Engineer: What is the target, and which part of it does the binder face?

Analyst: It is an FAD/FMN-containing dehydrogenase from Pseudomonadota, a flavin-using enzyme by its name, and the sequence may be only one domain. The site is helical: Lys62, Ser96, Ile97, Val98, Arg100, Met101, Phe102, Pro105 and Lys106. It pairs a greasy surface with positive charges.

Engineer: Here are the sequences, numbered sequentially along each chain. The binder is a nanobody.
Target: MKPFAFQLRRALWCAAACVPLWAGAAPLVPGNPMPARVLEDQHGKPVALNASTQMLVFTAEKAPSDFVNQVFKGQSAGVLDRLQAIYIADISAMPSIVTRMFALPKLRELPFPIGLAREAAAVADLPRRPGAATVLTLKDGQVTQVRYAQTEAELRQALGLAP
Starting binder: QVQLQESGGGLVQAGGSLRLSCAASGSDISNYVVGWYRQAPGKQRELVAVIESTRSDYADSVKGRFTISRDNAKNTVYLQMDSLRPEDTAVYYCNARELWDSPEQYWGQGTQVTVSS

Backbone model:
């Protein structure tokens, strides 16, 4: 029995192996509430996204992660706290062996915490664009702005940091 | 550069053991990050074990059953596979890189491991 008559002149025969009927939750947009979450950083310590968070910097690829890391390394200590920001990286595509043997040791050398999403589901709702870091502005636990930075200069501008 | 030749594959019953060898020539294997990958039919190739210097690590699916080791005198890396299961059936490939993120990689031809139930 296929209850898909109302949507399915479309795409589905696939006996529940199909995309979710809503094709996965749409990424968050301005006006949406930001679900609270806690991830572990590279040292196993919590990185909490909560109602007091004002900015979220999110990366899902090596190149954006590299330039975000460079921008924060160039700032004085505590830059994330001053911005009331957290930094999350989606590393779920990385094999766990590579994470443990190679990535974590390098990340532990950085002087700021990075919330590490080891499972894609933990950050599936975060908007992303190829080649870019995502900068979300939050107020009272709601998304107010989504910006994408493809360069250090664009990231500094999105975060209100000096050139 | 480094050339790799796998051997030691074959047919084995579940619960059995095999030892794969990755013999290197042209360069000293101790200068490389060496990984064992496997690819089952219709699946993506997956990394199952890595050795770099004296450190090694394993995919969760094989931890406790597989052991990677290196014999520098023979310029050879081994994968000891114990308590084999049918889901370990795959072509196993040896891989070498100077650094884990080096774009240049060297692969062996692969050796078939078949585990019957």
């Amino acid at each position: 029995m296929k209850p898909f008559a109302f949507q399915l002149r479309r795409a589905l025969w696939c006996a529940a192996a199909c995309v979710p009927l809503w094709a996965g939750a749409a990424p968050l947009v301005p006006g949406n509430p930001m679900p609270a979450r806690v991830l572990e950083d590279q040292h196993g310590k919590p990185v909490a996204l909560n109602a007091s968070t004002q900015m979220l910097v999110f990366t899902a690829e090596k190149a954006p992660s590299d330039f975000v890391n460079q921008v924060f390394k160039g700032q004085s200590a505590g830059v994330l706290d001053r911005l009331q920001a957290i930094y999350i990286a989606d590393i779920s595509a990385m094999p766990s062996i590579v994470t443990r043997m190679f990535a974590l040791p390098k990340l532990r050398e950085l002087p700021f915490p990075i919330g590490l999403a080891r499972e894609a589901a933990a950050v599936a709702d975060l908007p992303r664009r190829p080649g870019a870091a995502t900068v979300l502005t939050l107020k009272d636990g709601q998304v107010t702005q989504v910006r994408y930075a493809q360069t250090e200069a664009e990231l500094r501008q999105a975060l209100g940091l000096a050139p | 550069q480094v050339q790799l030749q796998e051997s030691g594959g074959g047919l084995v019953q579940a619960g059995g053991s095999l030892r794969l060898s990755c013999a290197a020539s042209g360069s000293d294997i101790s200068n490389y990050v060496v990984g064992w990958y496997r690819q089952a039919p219709g699946k993506q190739r997956e990394l199952v074990a890595v050795i770099e210097s004296t450190r090694s690590d394993y995919a969760d699916s094989v931890k406790g059953r597989f052991t990677i080791s290196r014999d520098n005198a023979k310029n050879t890396v081994y994968l000891q596979m114990d308590s084999l299961r049918p889901e370990d059936t795959a072509v196993y490939y040896c891989n070498a890189r100077e650094l884990w993120d080096s774009p240049e990689q060297y692969w062996g031809q692969g050796t078939q491991v078949t585990v019957s139930s």

Analyst: Structures and outcomes alike are computed: a model's score for the predicted interface, not a laboratory assay, settles each round. Whether any of these designs really binds is unknown.

Engineer: What does the starting binder use?

Analyst: In CDR2, Val50 lies against target Ile97, Met101 and Phe102. Arg55 contacts Met101 and hydrogen-bonds to its backbone. Asp57 pairs with target Arg100, and Tyr58 hydrogen-bonds to Arg100 through its own backbone. CDR3 Trp100 covers Val98 and Phe102, while framework Leu47 meets Ile97.

Engineer: The first round combines Val34 to Ile in CDR1, Glu52 to Thr in CDR2 and Pro103 to Asp in CDR3. Only Glu52 has target contact, a light one with Met101 and Phe102. Would you predict a stronger or weaker binder?

Analyst: Weaker, by a large margin in the prediction. The modelled binder no longer settles reliably on the site, so no new contacts can be read. Three replacements arrive together, and nothing here separates them.

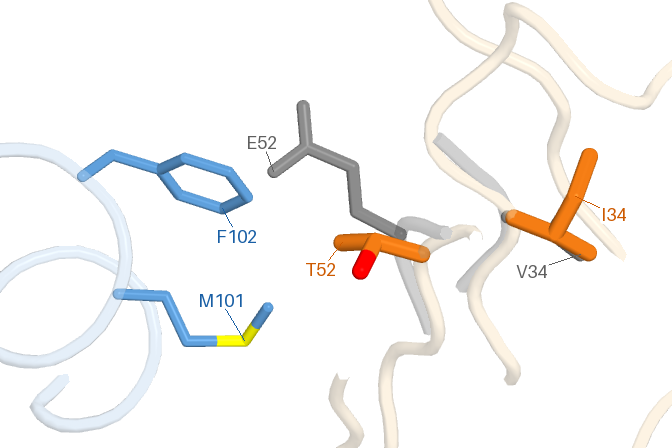
Glu52 to Thr and Val34 to Ile, laid onto the earlier design's pose, with target Met101 and Phe102; old side chains are gray, new ones orange and target residues blue. Here and below, any dashes link polar atoms that lie close in one sampled model; the description keeps to bonds found in a majority of the models.

Engineer: The incumbent stays. Next, three CDR2 replacements: Glu52 to Gly, Ser56 to Gly and Tyr58 to Phe. Glu52 and Ser56 make slight contacts around Met101, and Tyr58 offers its backbone to Arg100. Is the set a predicted upgrade?

Analyst: No, a steep predicted downgrade, again without a dependable placement. Two glycines may loosen the loop, but that is only an inference. Phe58 could in principle keep a backbone bond, so the contacts don't identify the culprit.

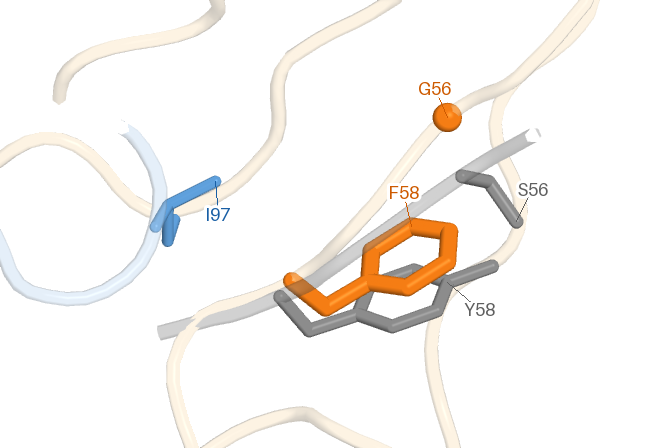
Tyr58 to Phe and Ser56 to Gly, with target Ile97.

Engineer: Take Glu52 to Thr alone, on the same incumbent. Glu52 only grazes Met101 and Phe102. Is predicted affinity expected to increase?

Analyst: No; no real change is expected, and the incumbent stays. Thr52 sits more firmly against Phe102, perhaps because it is uncharged beside an aromatic ring. This also suggests that Thr52 alone doesn't explain the first round's collapse.

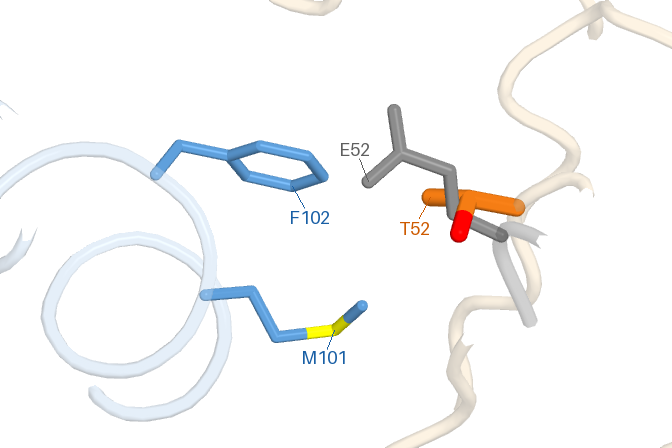
Glu52 to Thr, with target Met101 and Phe102.

Engineer: Now CDR3: Trp100 to Tyr. The tryptophan covers target Val98 and Phe102. Would you classify the predicted effect as enhancing, neutral or detrimental?

Analyst: Detrimental, and strongly so in the prediction. The binder loses its reliable placement. Tyrosine is aromatic too, but smaller and more polar, so it probably fills this greasy area less well.

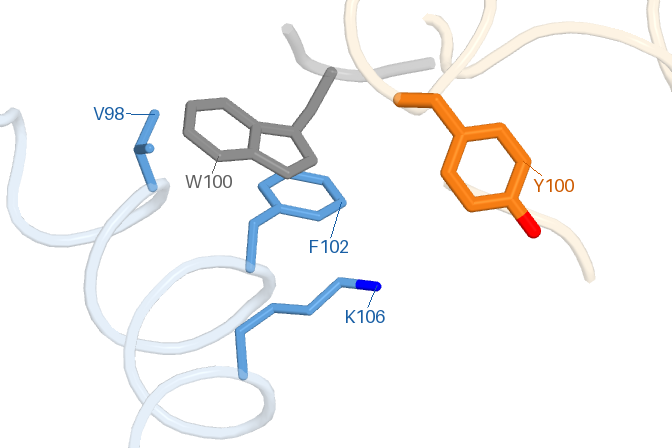
Trp100 to Tyr, laid onto the earlier design's pose, with target Val98, Phe102 and Lys106.

Engineer: With Trp100 kept, consider Arg55 to Ser in CDR2. Arg55 lies along Met101 and hydrogen-bonds to its backbone. What is the predicted outcome?

Analyst: A plain reduction in predicted binding. Ser55 has only a faint contact with Met101, and the hydrogen bond is gone. The likely reason is reach: serine is much shorter than arginine.

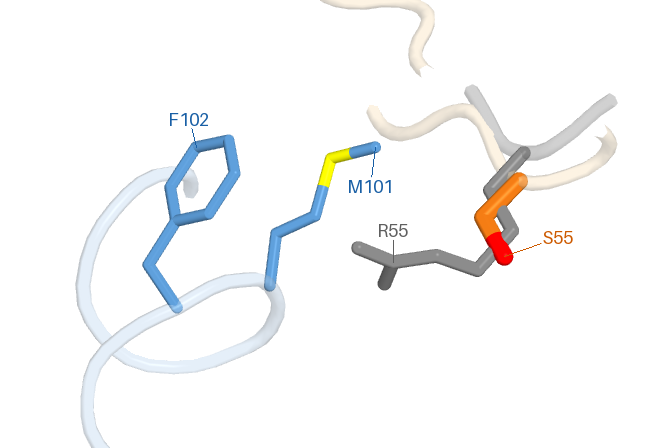
Arg55 to Ser, with target Met101 and Phe102.

Engineer: Arg55 stays, then. The next round joins Val33 to Tyr in CDR1 with Val50 to Ile and Ser56 to Tyr in CDR2. Val33 lightly meets Phe102, Val50 covers Ile97, Met101 and Phe102, and Ser56 just reaches Met101. Stronger or weaker, by prediction?

Analyst: Much weaker, as predicted, with no trustworthy placement to inspect. All three side chains grow, so crowding is a reasonable suspicion, but the round can't say which one matters.

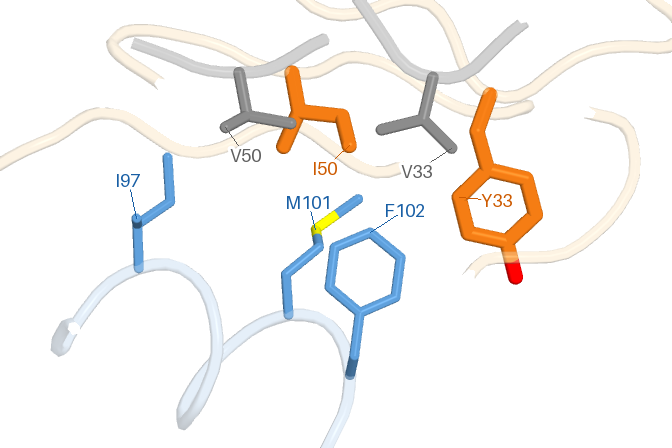
Val50 to Ile and Val33 to Tyr, with target Ile97, Met101 and Phe102.

Engineer: Against the unchanged incumbent, try Val33 to Ile, Arg55 to Gly and Trp100 to Tyr. That touches the light Phe102 contact, the Met101 backbone bond and the cover over Val98 and Phe102. Would the prediction call it an upgrade?

Analyst: No, a severe downgrade is predicted, and the placement is lost. Trp100 to Tyr had the same effect alone, so it could account for this result. The shares of Ile33 and Gly55 remain unknown.

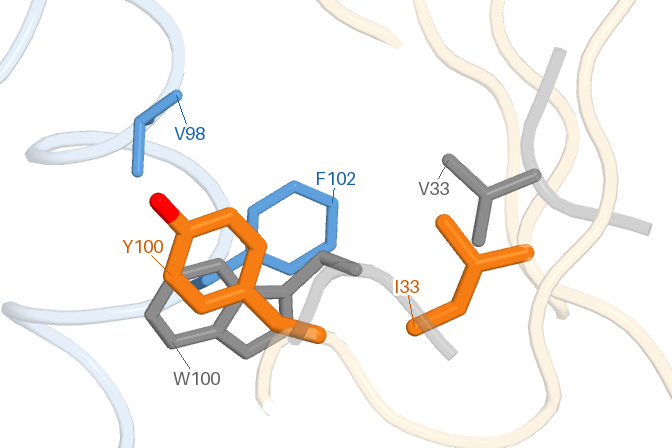
Trp100 to Tyr and Val33 to Ile, with target Val98 and Phe102.

Engineer: Now Glu52 to Thr returns with two CDR3 replacements, Glu98 to Leu and Leu99 to Asn. Glu52 has its slight contact with Met101 and Phe102; residues 98 and 99 have no steady one. Is an increase in predicted affinity expected?

Analyst: Yes, a plain increase is predicted, and this becomes the incumbent. Thr52 rests on Phe102, while Leu98 and Asn99 still don't touch the target steadily. Nearby, binder Asp101 gains a salt bridge with target Lys106. Opposite charges make that favorable, but how the CDR3 changes might bring it about is not shown. Thr52 alone made little difference, so the gain seems to need one or both of the others.

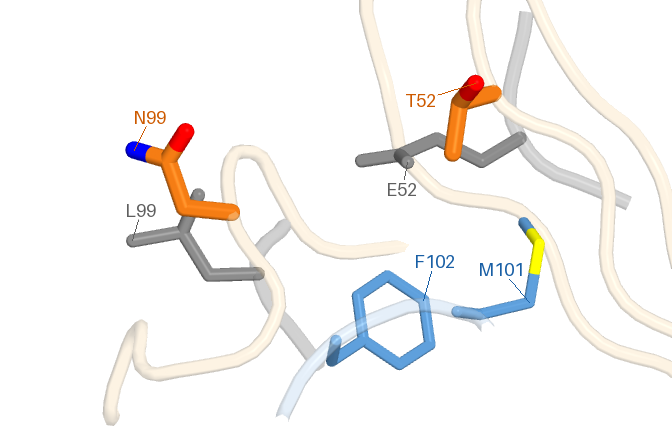
Glu52 to Thr and Leu99 to Asn, with target Met101 and Phe102.

Engineer: On this new incumbent, Asp57 to Thr in CDR2. Asp57 contacts Ile97 and Met101 and forms a salt bridge with target Arg100. How would you classify the predicted effect?

Analyst: Detrimental, to a large degree in the prediction, with no reliable placement left. Threonine has no charge to answer Arg100, which is the likely reason.

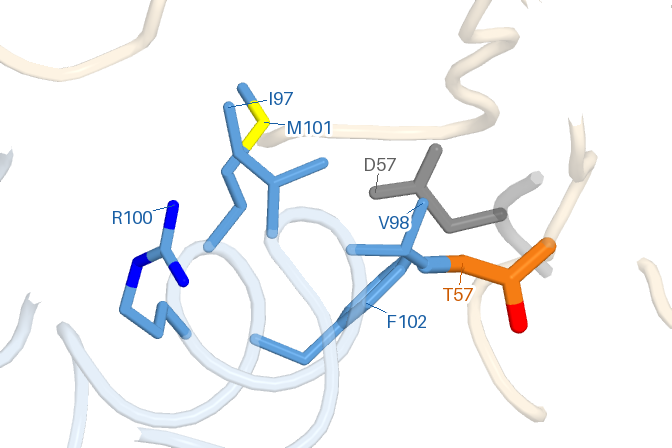
Asp57 to Thr, with target Ile97, Val98, Arg100, Met101 and Phe102.

Engineer: Asp57 remains. Next is Tyr58 to Ser, where the tyrosine's backbone hydrogen-bonds to Arg100. What outcome is predicted?

Analyst: A plain improvement in predicted binding, and the replacement is carried forward. Ser58 keeps the backbone bond, which doesn't depend on the tyrosine ring. Binder Asp60 also gains a hydrogen bond to target Ser96. The smaller side chain may leave more room there, though that is an inference.

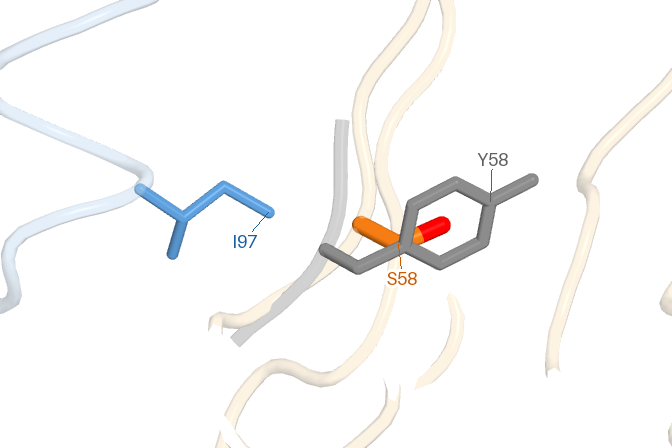
Tyr58 to Ser, with target Ile97.

Engineer: From that incumbent, change Arg55 to Leu, Ser56 to Lys and Ser58 to Met. Arg55 holds the Met101 backbone, Ser56 grazes Met101, and Ser58 bonds to Arg100 through its backbone. Stronger or weaker, by prediction?

Analyst: Weaker, by a plain predicted margin. Met58 keeps its backbone bond and Lys56 its light contact, but Leu55 only brushes Met101 and has no hydrogen bond to offer. That loss is a likely contributor, though the three aren't separated.

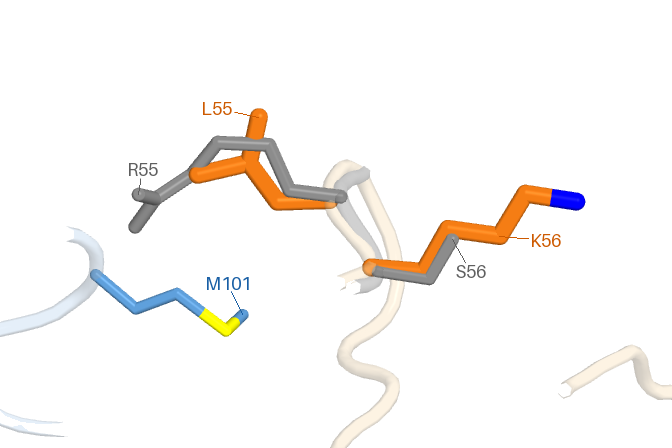
Arg55 to Leu and Ser56 to Lys, with the old binder laid onto the new pose and target Met101.

Engineer: The incumbent holds. Is Val50 to Pro a predicted upgrade? Val50 lies against Ile97, Met101 and Phe102.

Analyst: No, more of a sidegrade in the prediction, so valine stays. Pro50 meets the same three residues. Both side chains are compact and nonpolar, which probably explains the tolerance.

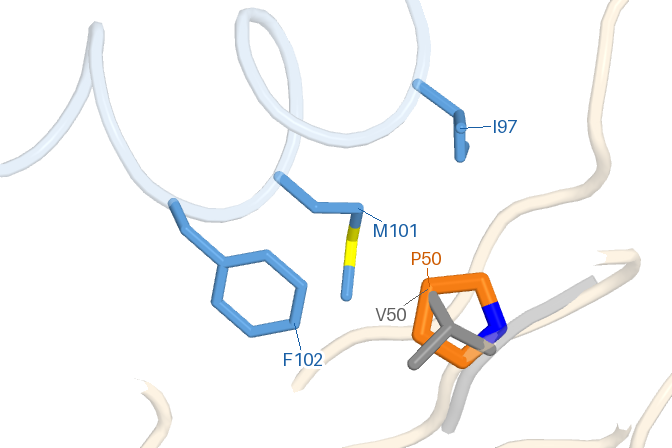
Val50 to Pro, with target Ile97, Met101 and Phe102.

Engineer: Ser56 to Phe next, alone. The serine has only a slight contact with Met101. Is a predicted increase in affinity expected?

Analyst: No; little change is expected, and the incumbent stands. Phe56 also makes only slight contact with Met101, so its extra greasy surface seems to go largely unused.

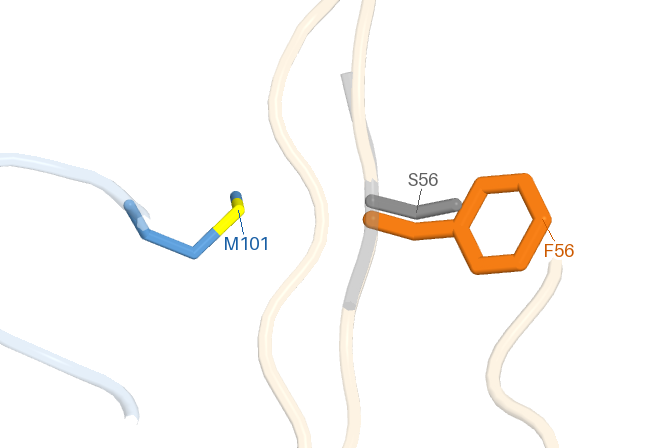
Ser56 to Phe, with target Met101.

Engineer: Back to Arg55, this time to Gln. The arginine rests on Met101 and bonds to its backbone. Enhancing, neutral or detrimental, as predicted?

Analyst: Detrimental, by a plain predicted margin. Gln55 still rests on Met101, but the hydrogen bond disappears. Glutamine is polar yet shorter than arginine, so contact without that bond appears insufficient.

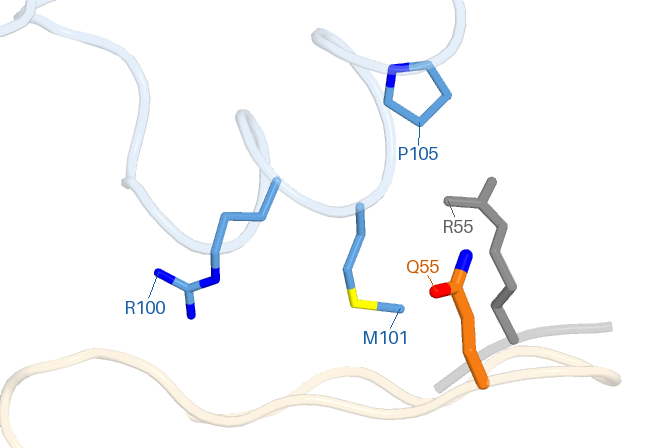
Arg55 to Gln, with target Arg100, Met101 and Pro105.

Engineer: Keeping Arg55, replace Asp28 with Thr in CDR1, Ser53 with Ile in CDR2 and Asn99 with Arg in CDR3. None has a steady target contact. What outcome is predicted?

Analyst: No meaningful shift in predicted binding, and the incumbent is retained. The new residues don't touch the target steadily either, which fits the flat result. Opposing small effects could still be hidden.

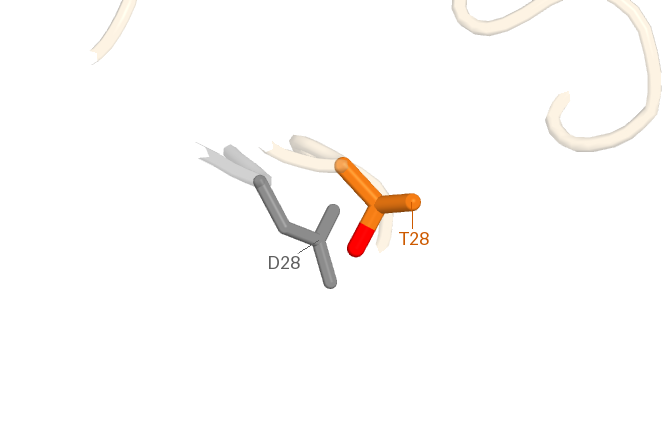
Asp28 to Thr, with no target residue close enough to be drawn.

Engineer: Now Val33 to Gly in CDR1, with Thr52 to Met and Ser56 to Thr in CDR2. In this incumbent Val33 and Thr52 both rest on Phe102, and Ser56 grazes Met101. Would you predict a stronger or weaker binder?

Analyst: Much weaker, in the prediction. Met52 still covers Phe102 and Thr56 still grazes Met101, but Gly33 has no steady contact. Glycine lacks a side chain to cover Phe102, so it is the likelier weak point, though not proven alone.

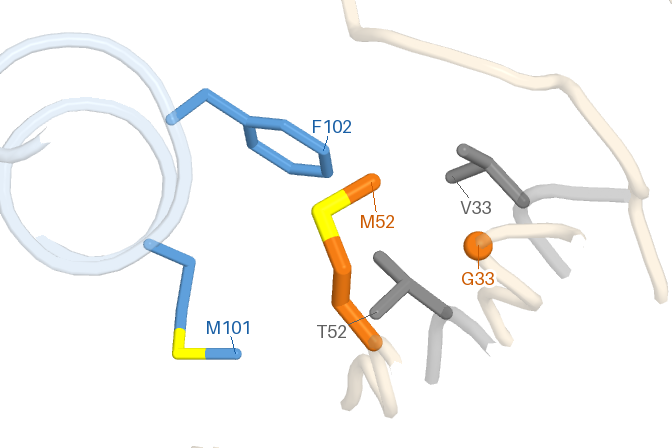
Thr52 to Met and Val33 to Gly, with target Met101 and Phe102.

Engineer: With those residues restored, try Asn31 to Asp in CDR1, Ser53 to Ala in CDR2 and Trp100 to Tyr in CDR3. Only Trp100 has steady contact, over Val98 and Phe102. Is this a predicted upgrade?

Analyst: No, a plain predicted downgrade. Tyr100 still reaches Val98 and Phe102, so the listed contacts don't explain the loss. Tyrosine's smaller surface may contribute, but the other two replacements leave that open.

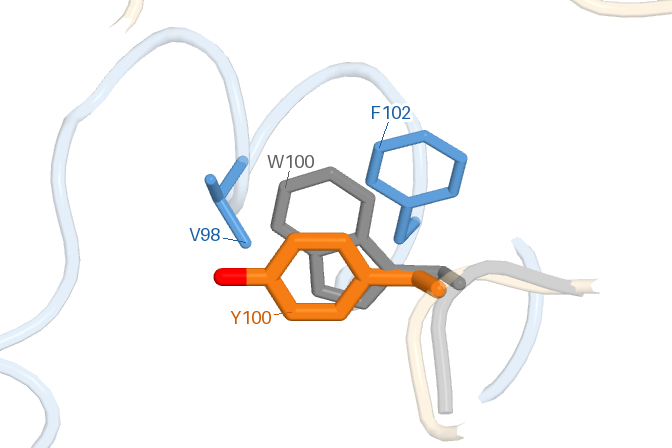
Trp100 to Tyr, with target Val98 and Phe102.

Engineer: Which design finishes as the incumbent?

Analyst: The one carrying Glu52 to Thr, Glu98 to Leu, Leu99 to Asn and Tyr58 to Ser. It is predicted to be far better than the start, with moderate confidence in its interface.
Final binder: QVQLQESGGGLVQAGGSLRLSCAASGSDISNYVVGWYRQAPGKQRELVAVITSTRSDSADSVKGRFTISRDNAKNTVYLQMDSLRPEDTAVYYCNARLNWDSPEQYWGQGTQVTVSS

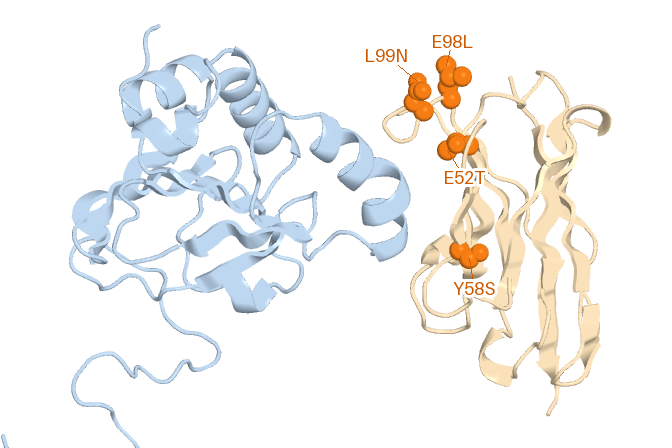
The whole final complex, with the target pale blue, the binder pale orange and the side chains that differ from the start as orange spheres.

Engineer: So what does this target want from a binder?

Analyst: The predictions favor a compact, greasy center edged with well-placed charge. Position 100 wants tryptophan over Val98 and Phe102; every round with tyrosine there lost ground. Position 50 wants something small and nonpolar: valine and proline do equally well, while isoleucine was tried only in a failing group. Valine at 33 and threonine at 52 suit Phe102, though the evidence on 33 comes only from combined rounds.

Position 55 wants arginine, for both its contact with Met101 and its bond to that residue's backbone. Serine and glutamine each lose predicted strength alone. Position 57 wants an acid facing target Arg100, and Asp60 and Asp101 add negative charge toward Arg100 and Lys106. Position 58 needs its backbone bond more than a large side chain, and serine is favored over tyrosine.

Avoid giving up the acid at 57, trimming Arg55 or shrinking Trp100. Extra bulk at 56 brings no predicted gain. Binder Lys63 also sits near target Arg100, a like-charge pairing that looks unfavorable but remains untested.